A cysteine set in a helix, with a tyrosine beside it and several leucines nearby, marked the binding site on Rap1 GTPase-GDP dissociation stimulator 1. The binder was a 114-residue nanobody, numbered sequentially along its chain rather than by an antibody scheme. All structures were modelled, and every effect on binding came from a calculation on the interface, not from an experiment.

Target sequence: MDNLSDTLKKLKITAADRTEGSLEGCLDCLLQALAQNNAETSEKIQGSGILQLFANLLTPQASCTAKVADIIAEVAKNEFMRIPCVDAGLISPLVQLLNSKDQEVLLQTGRALGNICYDSRKYQDIGDTFTTFKEL

Starting nanobody: QVQLVESGGGLVQAGGSLRLSCAASGSISNFLLIGWYRQAPGKQRELVAAIISSGSTFYADSVKGRFTLSRDNAKNTVYLQMNSLKPEDTAVYYCNVLMRGSYWGQGTQVTVSS

Co-folded model of the target and the binder:
């Protein structure tokens, strides 16, 4: 039985329903799977379409925000996942979370942004062509 | 352990400019984020500008195009250049370095008169 596939299916349902009661366990399973095999888990996360749903879960008041940011930080350790994270619209909500008073949210948000933006040539190219990340 | 000291605040007319400095004592080479936050009376502290470990910078929408964050690694100092200042920019400005924990300076007052 593939626990990761079941977790991803449950997350898509739970995130669409926006019920927090079911989210925590699913998010913990993703973190464990990323710790065991980041590359395989990251590919399944991308293929599942869940990254776009994470953008909706990155709110300042949600109890799972730090775990979602932690998952994104772990996914973005994989250099091939950094553009997918940008394309999923994760930068804007993560930048907004830098205003959080919650130290764990700040830590995981900083990790996530740092890992997503690690390849500065890619962001340089995007920013030079588009204004999103090169607003200096 | 890191200590941060802000300077460069003051009173300025609307439309004017100020340059804030944040001098760090101790190593900040493993930072996740270095940023400027501000807090106006009766309001929550808010992010103004940040640089993350990749070197990328982010700005609050209210200051984009007017404020510029930069670093001088030789002086271990972070700067915030503030141009086209408005009365609503009046606040205490705080330097922040995020690593395993957060380190904050004591703040520098910026007052923009109409």
């Amino acid at each position: 039985m593939d626990n990761l596939s079941d977790t991803l299916k449950k997350l898509k349902i739970t995130a669409a329903d926006r019920t927090e009661g079911s989210l925590e366990g699913c998010l913990d399973c993703l973190l464990q799977a990323l710790a065991q095999n980041n590359a395989e888990t990251s590919e399944k996360i991308q293929g599942s379409g869940i990254l776009q749903l994470f953008a909706n879960l990155l709110t300042p008041q949600a109890s799972c925000t730090a775990k979602v940011a932690d998952i994104i930080a772990e996914v973005a350790k994989n250099e091939f996942m950094r553009i997918p994270c940008v394309d999923a619209g994760l930068i804007s909500p993560l930048v907004q979370l830098l205003n959080s008073k919650d130290q764990e949210v700040l830590l995981q948000t900083g990790r996530a942004l740092g890992n997503i933006c690690y390849d500065s040539r890619k962001y340089q190219d995007i920013g030079d062509t588009f204004t999103t990340f090169k607003e200096l | 352990q890191v200590q941060l000291v802000e300077s460069g605040g003051g009173l300025v007319q609307a439309g004017g400019s100020l340059r804030l400095s944040c001098a760090a004592s101790g190593s900040i080479s493993n930072f996740l984020l270095i940023g400027w936050y501000r807090q106006a009376p009766g309001k929550q502290r808010e992010l103004v500008a940040a640089i993350i470990s990749s070197g990328s910078t982010f700005y609050a929408d209210s200051v984009k195009g007017r404020f510029t964050l930069s670093r001088d690694n030789a002086k271990n100092t972070v700067y915030l250049q503030m141009n086209s200042l408005k009365p609503e920019d009046t606040a205490v400005y705080y330097c922040n370095v995020l690593m395993r924990g957060s380190y904050w300076g004591q703040g520098t007052q910026v007052t923009v008169s109409s």

In the starting model, the binder's CDR2 loop lay against target Val95, Leu113, Cys117, Tyr118 and Leu136. CDR1 met target Leu98 and Arg111, and the framework hydrogen-bonded to target Leu98 and Asn99. The binder's own Leu98, in CDR3, rested on target Leu106. All edits refer to the binder.

## Round 1: L32M, S54P and Y59W

With L32M, S54P and Y59W together, computed binding went down. Binder Leu32 had packed on target Arg111 and binder Tyr59 on target Leu136, while binder Ser54 had hydrogen-bonded to the backbone of target Cys117. Proline cannot donate a hydrogen bond, but the variant had no reliable pose, and no single edit could be blamed.

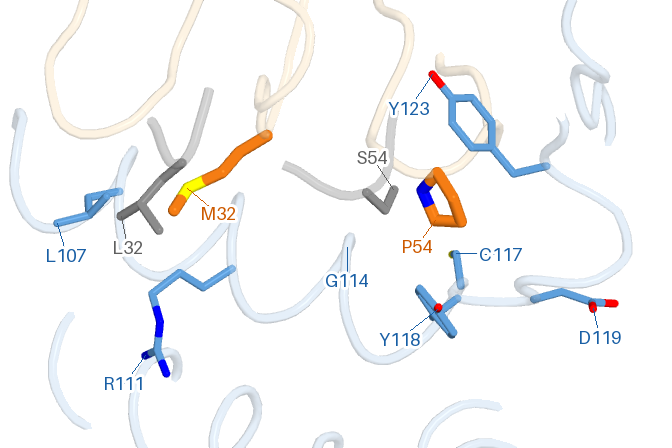
S54P and L32M near target Arg111, Cys117 and Tyr118, with old side chains in gray, new ones in orange and target residues in blue. Here and below, any dashes link polar atoms that lie close in one sampled model; a bond that most other predictions lack is treated as absent in the text.

## Round 2: I52V, S54Y and L98H

The combination of I52V, S54Y and L98H scored below the starting design. Binder Ile52 had covered target Leu113 and Cys117, and valine offered less surface to do so. Tyrosine added bulk at the Ser54 hydrogen bond, and histidine brought polarity next to target Leu106. Any of these could have mattered, as the complex was not modelled with confidence.

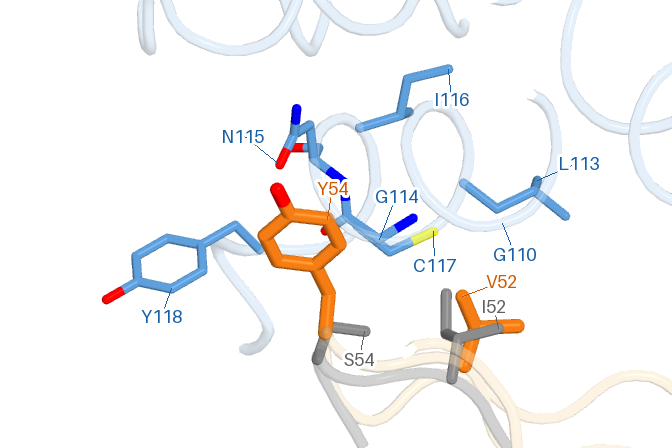
S54Y and I52V laid onto the earlier pose, near target Leu113, Cys117 and Tyr118.

## Round 3: I52T, S54N and Y59M

Three CDR2 edits, I52T, S54N and Y59M, were jointly disfavored by the calculation. Threonine kept the branching of Ile52 but introduced a hydroxyl where target Leu113 and Cys117 had met only hydrocarbon. Asparagine enlarged position 54, and methionine removed the ring that had lain on target Leu136. The binder's placement became uncertain.

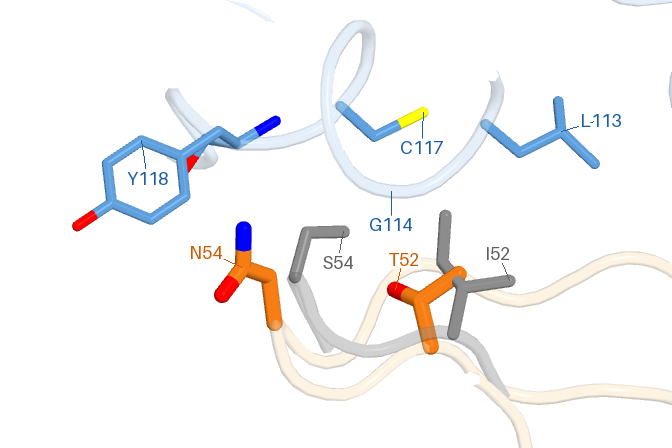
S54N and I52T laid onto the earlier pose, near target Leu113, Cys117 and Tyr118.

## Round 4: S54N

S54N alone also scored below the starting design, with no dependable pose. Binder Ser54 had fitted against target Cys117 and Tyr118 while bonding to the Cys117 backbone. Asparagine can donate hydrogen bonds too, so the result suggested that serine's small size and short reach mattered as well as its polarity.

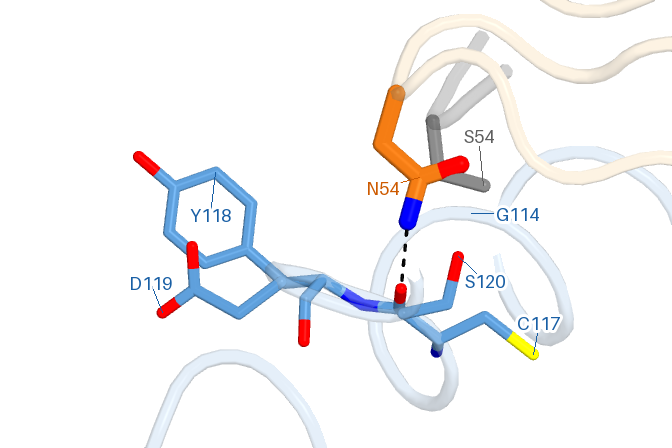
S54N beside target Cys117, Tyr118 and Asp119.

## Round 5: L98A

Computed binding fell when L98A trimmed this CDR3 side chain to a methyl group. The binder's leucine had packed on target Leu106, whereas the alanine variant could not be placed confidently. Alanine was probably too short to maintain that nonpolar contact.

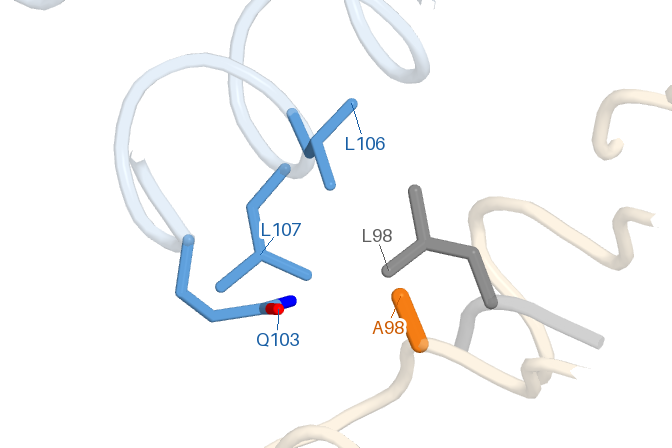
L98A near target Gln103, Leu106 and Leu107.

## Round 6: G101S

G101S, in CDR3, raised computed binding and became the best design so far. Glycine and serine both only grazed target Gln103, so direct contact did not explain the gain. The pose shifted, and serine may have acted by restricting a loop that glycine had left flexible.

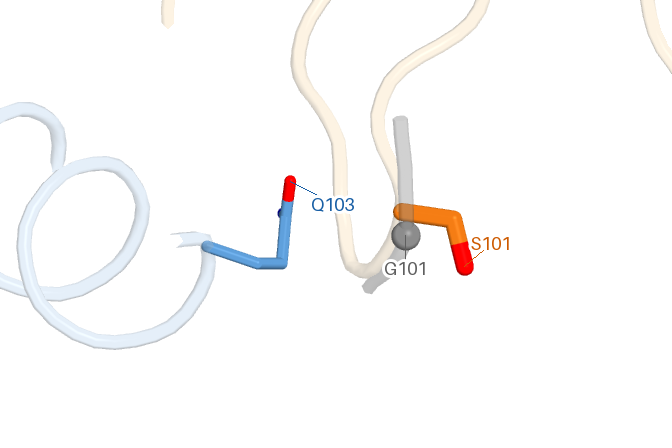
G101S near target Gln103.

## Round 7: Y59D, L98D and S101G

Y59D and L98D, combined with the reversion S101G, scored below the best design so far and gave no trustworthy pose. Binder Tyr59 no longer had a steady target contact to lose. Aspartate at 98, however, put a charge where leucine had met target Leu106, and glycine undid the previous gain. These likely costs were not separated.

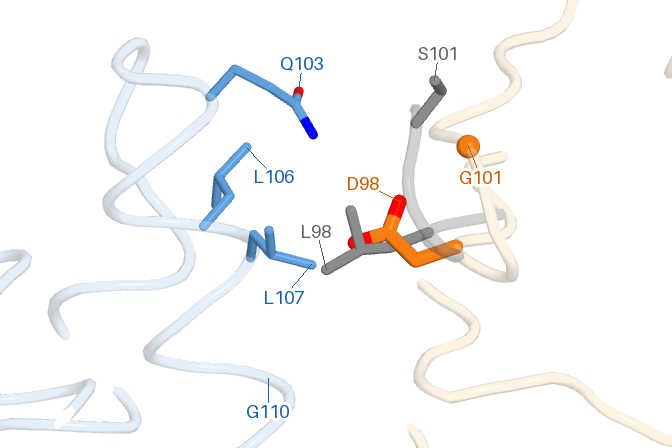
L98D and S101G laid onto the earlier pose, near target Gln103, Leu106 and Leu107.

## Round 8: Y59F

Y59F left computed binding essentially unchanged and was not kept. Although the pose moved, neither ring made lasting contact with the target. The hydroxyl of binder Tyr59 therefore appeared to contribute little in this design.

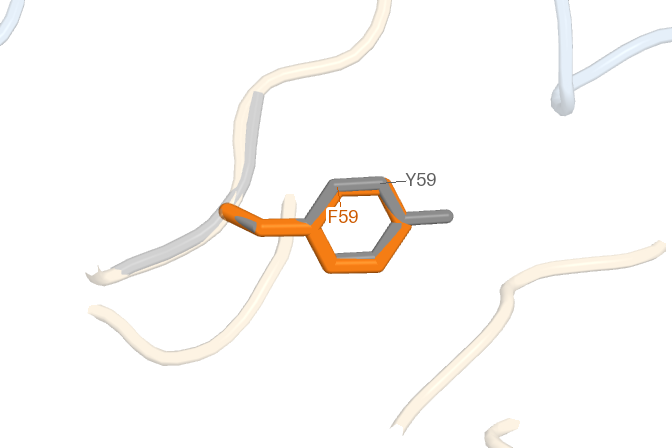
Y59F with the old binder laid onto the new pose and no target residue close enough to be drawn.

## Round 9: F58Y, S101P and S102D

The calculation strongly disfavored F58Y, S101P and S102D together. Binder Phe58 had packed on target Val95 and Thr132, and tyrosine added a hydroxyl to that ring. In CDR3, binder Ser102 had hydrogen-bonded to target Gln103, which Ser101 only brushed. Without a credible pose, the effects of the hydroxyl, the proline and the new charge could not be distinguished.

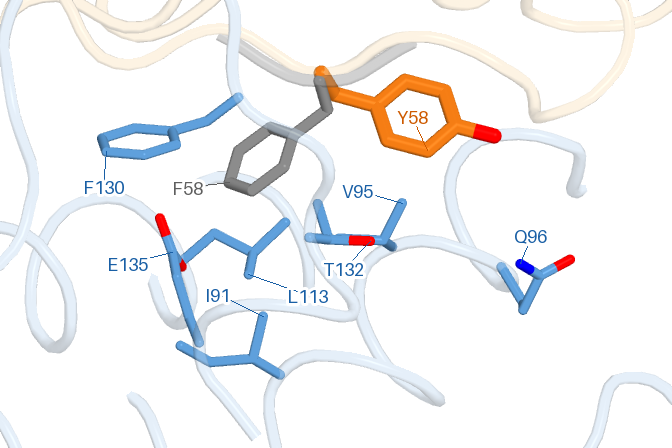
F58Y laid onto the earlier pose, near target Val95, Phe130 and Thr132.

## Round 10: M99I

Computed binding went down with M99I. In CDR3, both methionine and isoleucine made only glancing contact with target Leu107. Elsewhere, the backbone of binder Ser54 gained a hydrogen bond to target Ser120, so the contacts did not account for the decline.

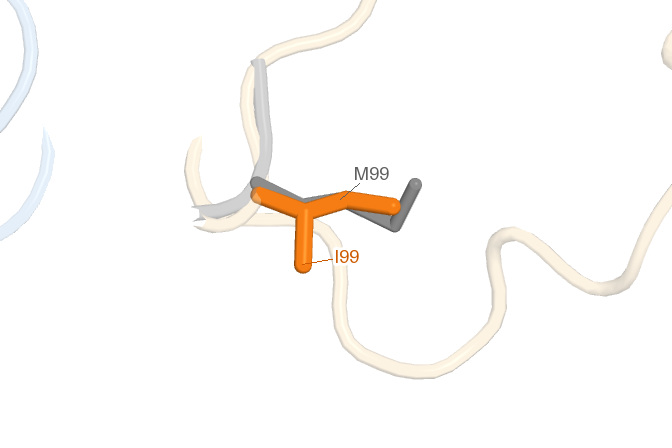
M99I, with no target residue close enough to be drawn.

## Round 11: S101P

On its own, S101P scored far below the best design so far, and the pose was unresolved. Binder Ser101 had hardly touched target Gln103, which pointed to loop shape as the cause. Serine may have steadied CDR3 relative to glycine, whereas proline may have forced an unsuitable conformation. This edit could have been enough to explain round 9.

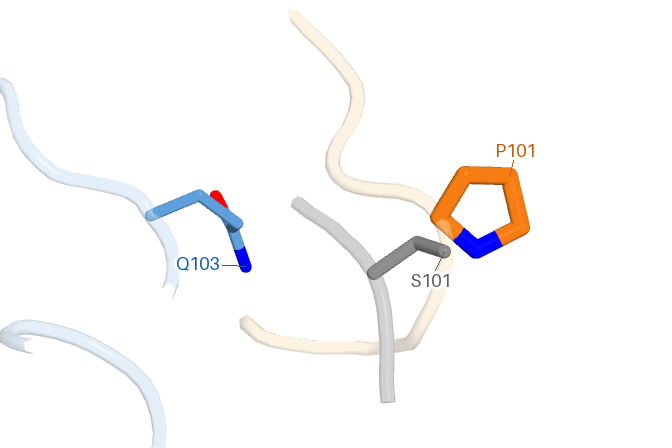
S101P laid onto the earlier pose, near target Gln103.

## Round 12: S54N

S54N, now tested in the design carrying Ser101, sent computed binding sharply down. Binder Ser54 had still packed on target Cys117 and bonded to its backbone, and asparagine again left the pose in doubt. The repeat supported a need for a small hydrogen-bond donor here.

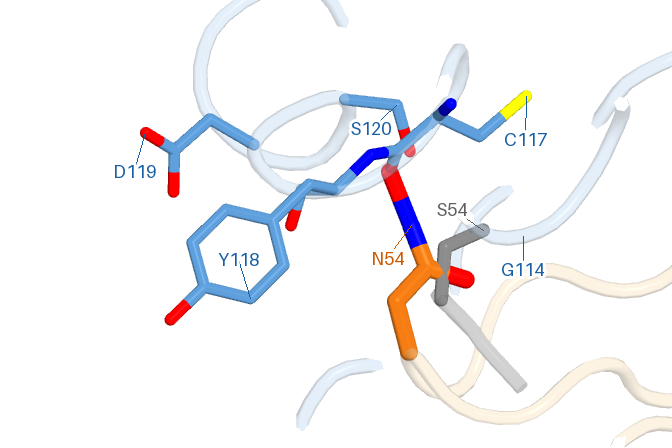
S54N near target Gly114, Cys117 and Tyr118.

## Round 13: S56I

The calculation favored S56I, which joined G101S in the best design so far. Binder Ser56 had scarcely reached target Cys117, but isoleucine packed on both Cys117 and Ser120. The larger, nonpolar side chain probably filled space that serine had left open, while leaving binder Ser54 intact.

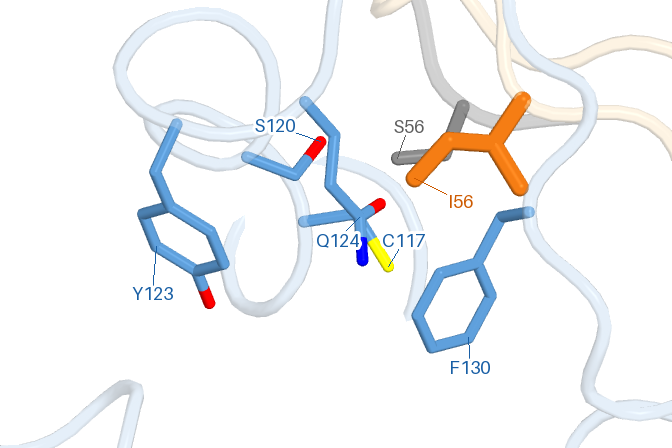
S56I near target Cys117, Ser120 and Phe130.

## Round 14: G55W

G55W scored below the best design so far. Binder Gly55 had made no steady contact, whereas tryptophan packed on target Tyr118 and Asp119 and formed a backbone-to-backbone hydrogen bond with target Phe133. In the shifted pose, binder Ile51 and Arg71 also met Phe133, and binder Thr57 bonded to target Thr131.

However, binder Leu32 lost target Gly110, and binder Ile52 lost target Cys117. The new contacts apparently did not compensate for the packing they displaced.

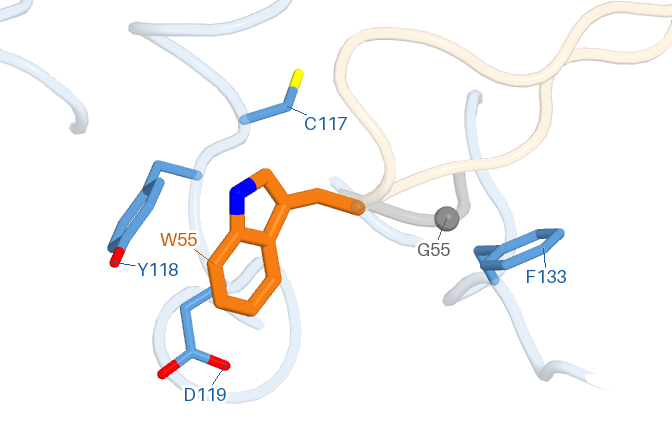
G55W near target Tyr118, Asp119 and Phe133.

## Round 15: R100S

With R100S, computed binding stayed about level, and the edit was not carried forward. Binder Arg100 had skimmed target Gln103 and Leu107, and serine retained only the faint contact with Leu107. Neither the length nor the charge of this CDR3 residue seemed important.

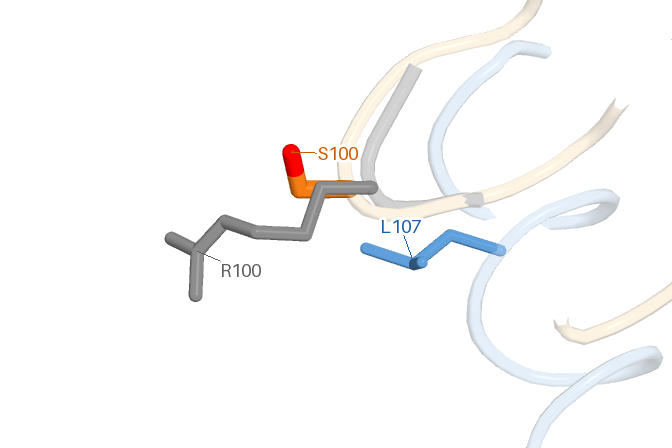
R100S near target Leu107.

## Round 16: L98Y

A large drop in computed binding followed L98Y. Binder Leu98 had packed on target Leu107 in this design, and the tyrosine variant had no convincing pose. Taken with the alanine result, this suggested room for a medium aliphatic side chain but not for a bulky ring with a polar tip.

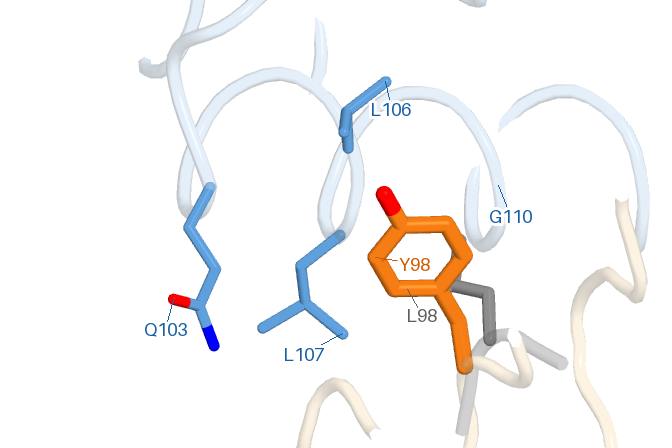
L98Y near target Leu106, Leu107 and Gly110.

## Round 17: F58L

F58L scored above the best design so far and was retained alongside G101S and S56I. Binder Phe58 had lain on target Val95 and Thr132, while leucine packed on target Phe130 instead. The smaller, still nonpolar side chain may have settled more easily against this hydrophobic patch.

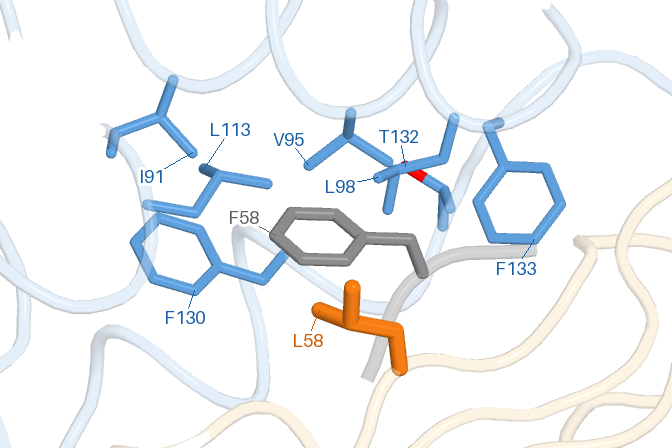
F58L near target Val95, Phe130 and Thr132.

## Round 18: L32Y, S53G and L98I

Computed binding went up with L32Y, S53G and L98I, and all three were kept. Binder Leu32 had packed on target Gly110 and Arg111, whereas tyrosine lay along Arg111, Gly114 and Asn115. Binder Ile98 extended the leucine's contact with target Leu106 to Leu107 and Gly110. Glycine at 53 gave up serine's slight contact with target Gly114.

As the pose shifted, binder Leu33, Gln44 and Leu58 gained target Gly110, Lys101 and Phe133, respectively, while binder Ser102 lost its hydrogen bond to target Gln103. Broader packing on the helix plausibly explained the gain, but no edit was tested alone.

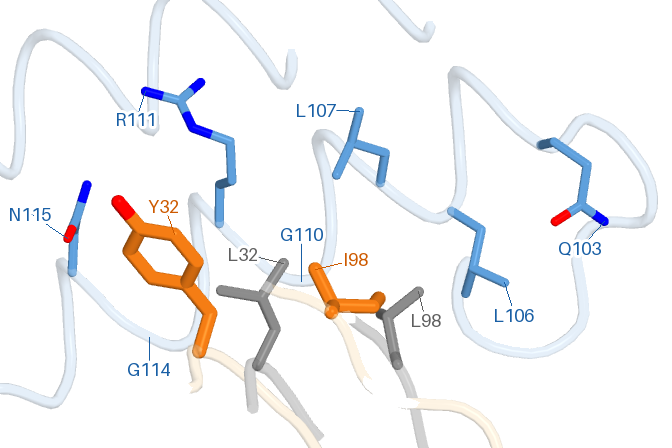
L98I and L32Y near target Leu106, Leu107, Arg111, Gly114 and Asn115.

## The final design and the target's preferences

The best design overall carried L32Y, S53G, S56I, F58L, L98I and G101S. It scored far above the starting nanobody, and its interface was predicted with confidence.

Final nanobody: QVQLVESGGGLVQAGGSLRLSCAASGSISNFYLIGWYRQAPGKQRELVAAIIGSGITLYADSVKGRFTLSRDNAKNTVYLQMNSLKPEDTAVYYCNVIMRSSYWGQGTQVTVSS

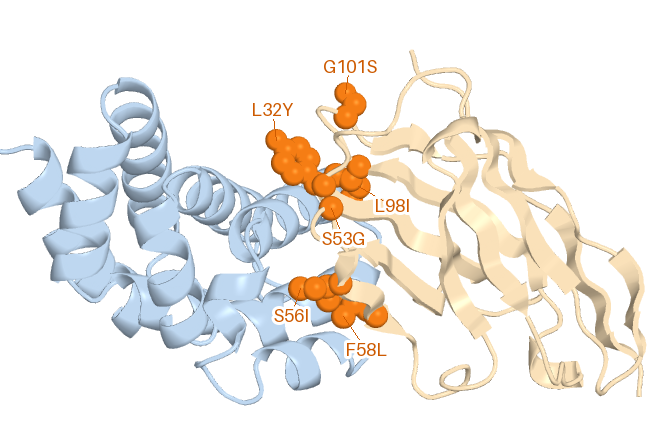
The final complex, with the target in pale blue, the binder in pale orange and side chains that differ from the start as orange spheres.

The predictions favored aliphatic packing around target Cys117 and the neighboring hydrophobic surface. In the final model, binder Ile52 covered target Leu113, Cys117 and Phe133; binder Ile56 met target Cys117, Ser120, Phe130 and Phe133; and binder Leu58 reached target Val95, Phe133 and Leu136. Binder position 54 was best left as serine, bonded to the Cys117 backbone.

Against target Leu106, Leu107 and Gly110, the calculation favored a medium, branched, nonpolar residue at binder position 98. Tyrosine at 32 suited the stretch from target Arg111 to Asn115, although it was only tested in combination. Serine was preferred at 101, probably for loop shape.

Unedited binder residues completed the modelled interface. Leu33 and Leu47 packed on target Leu98, and Tyr37 hydrogen-bonded to its backbone. The backbones of binder Leu47 and Asp61 bonded to target Asn99 and Leu136, respectively, and binder Trp104 met target Gln103 and Leu106.

Binder positions 59 and 100 tolerated phenylalanine and serine, respectively. The predictions argued against asparagine at 54, tryptophan at 55, alanine or tyrosine at 98, isoleucine at 99 and proline at 101. Overall, they favored closer nonpolar packing that preserved the binder's hold on target Cys117.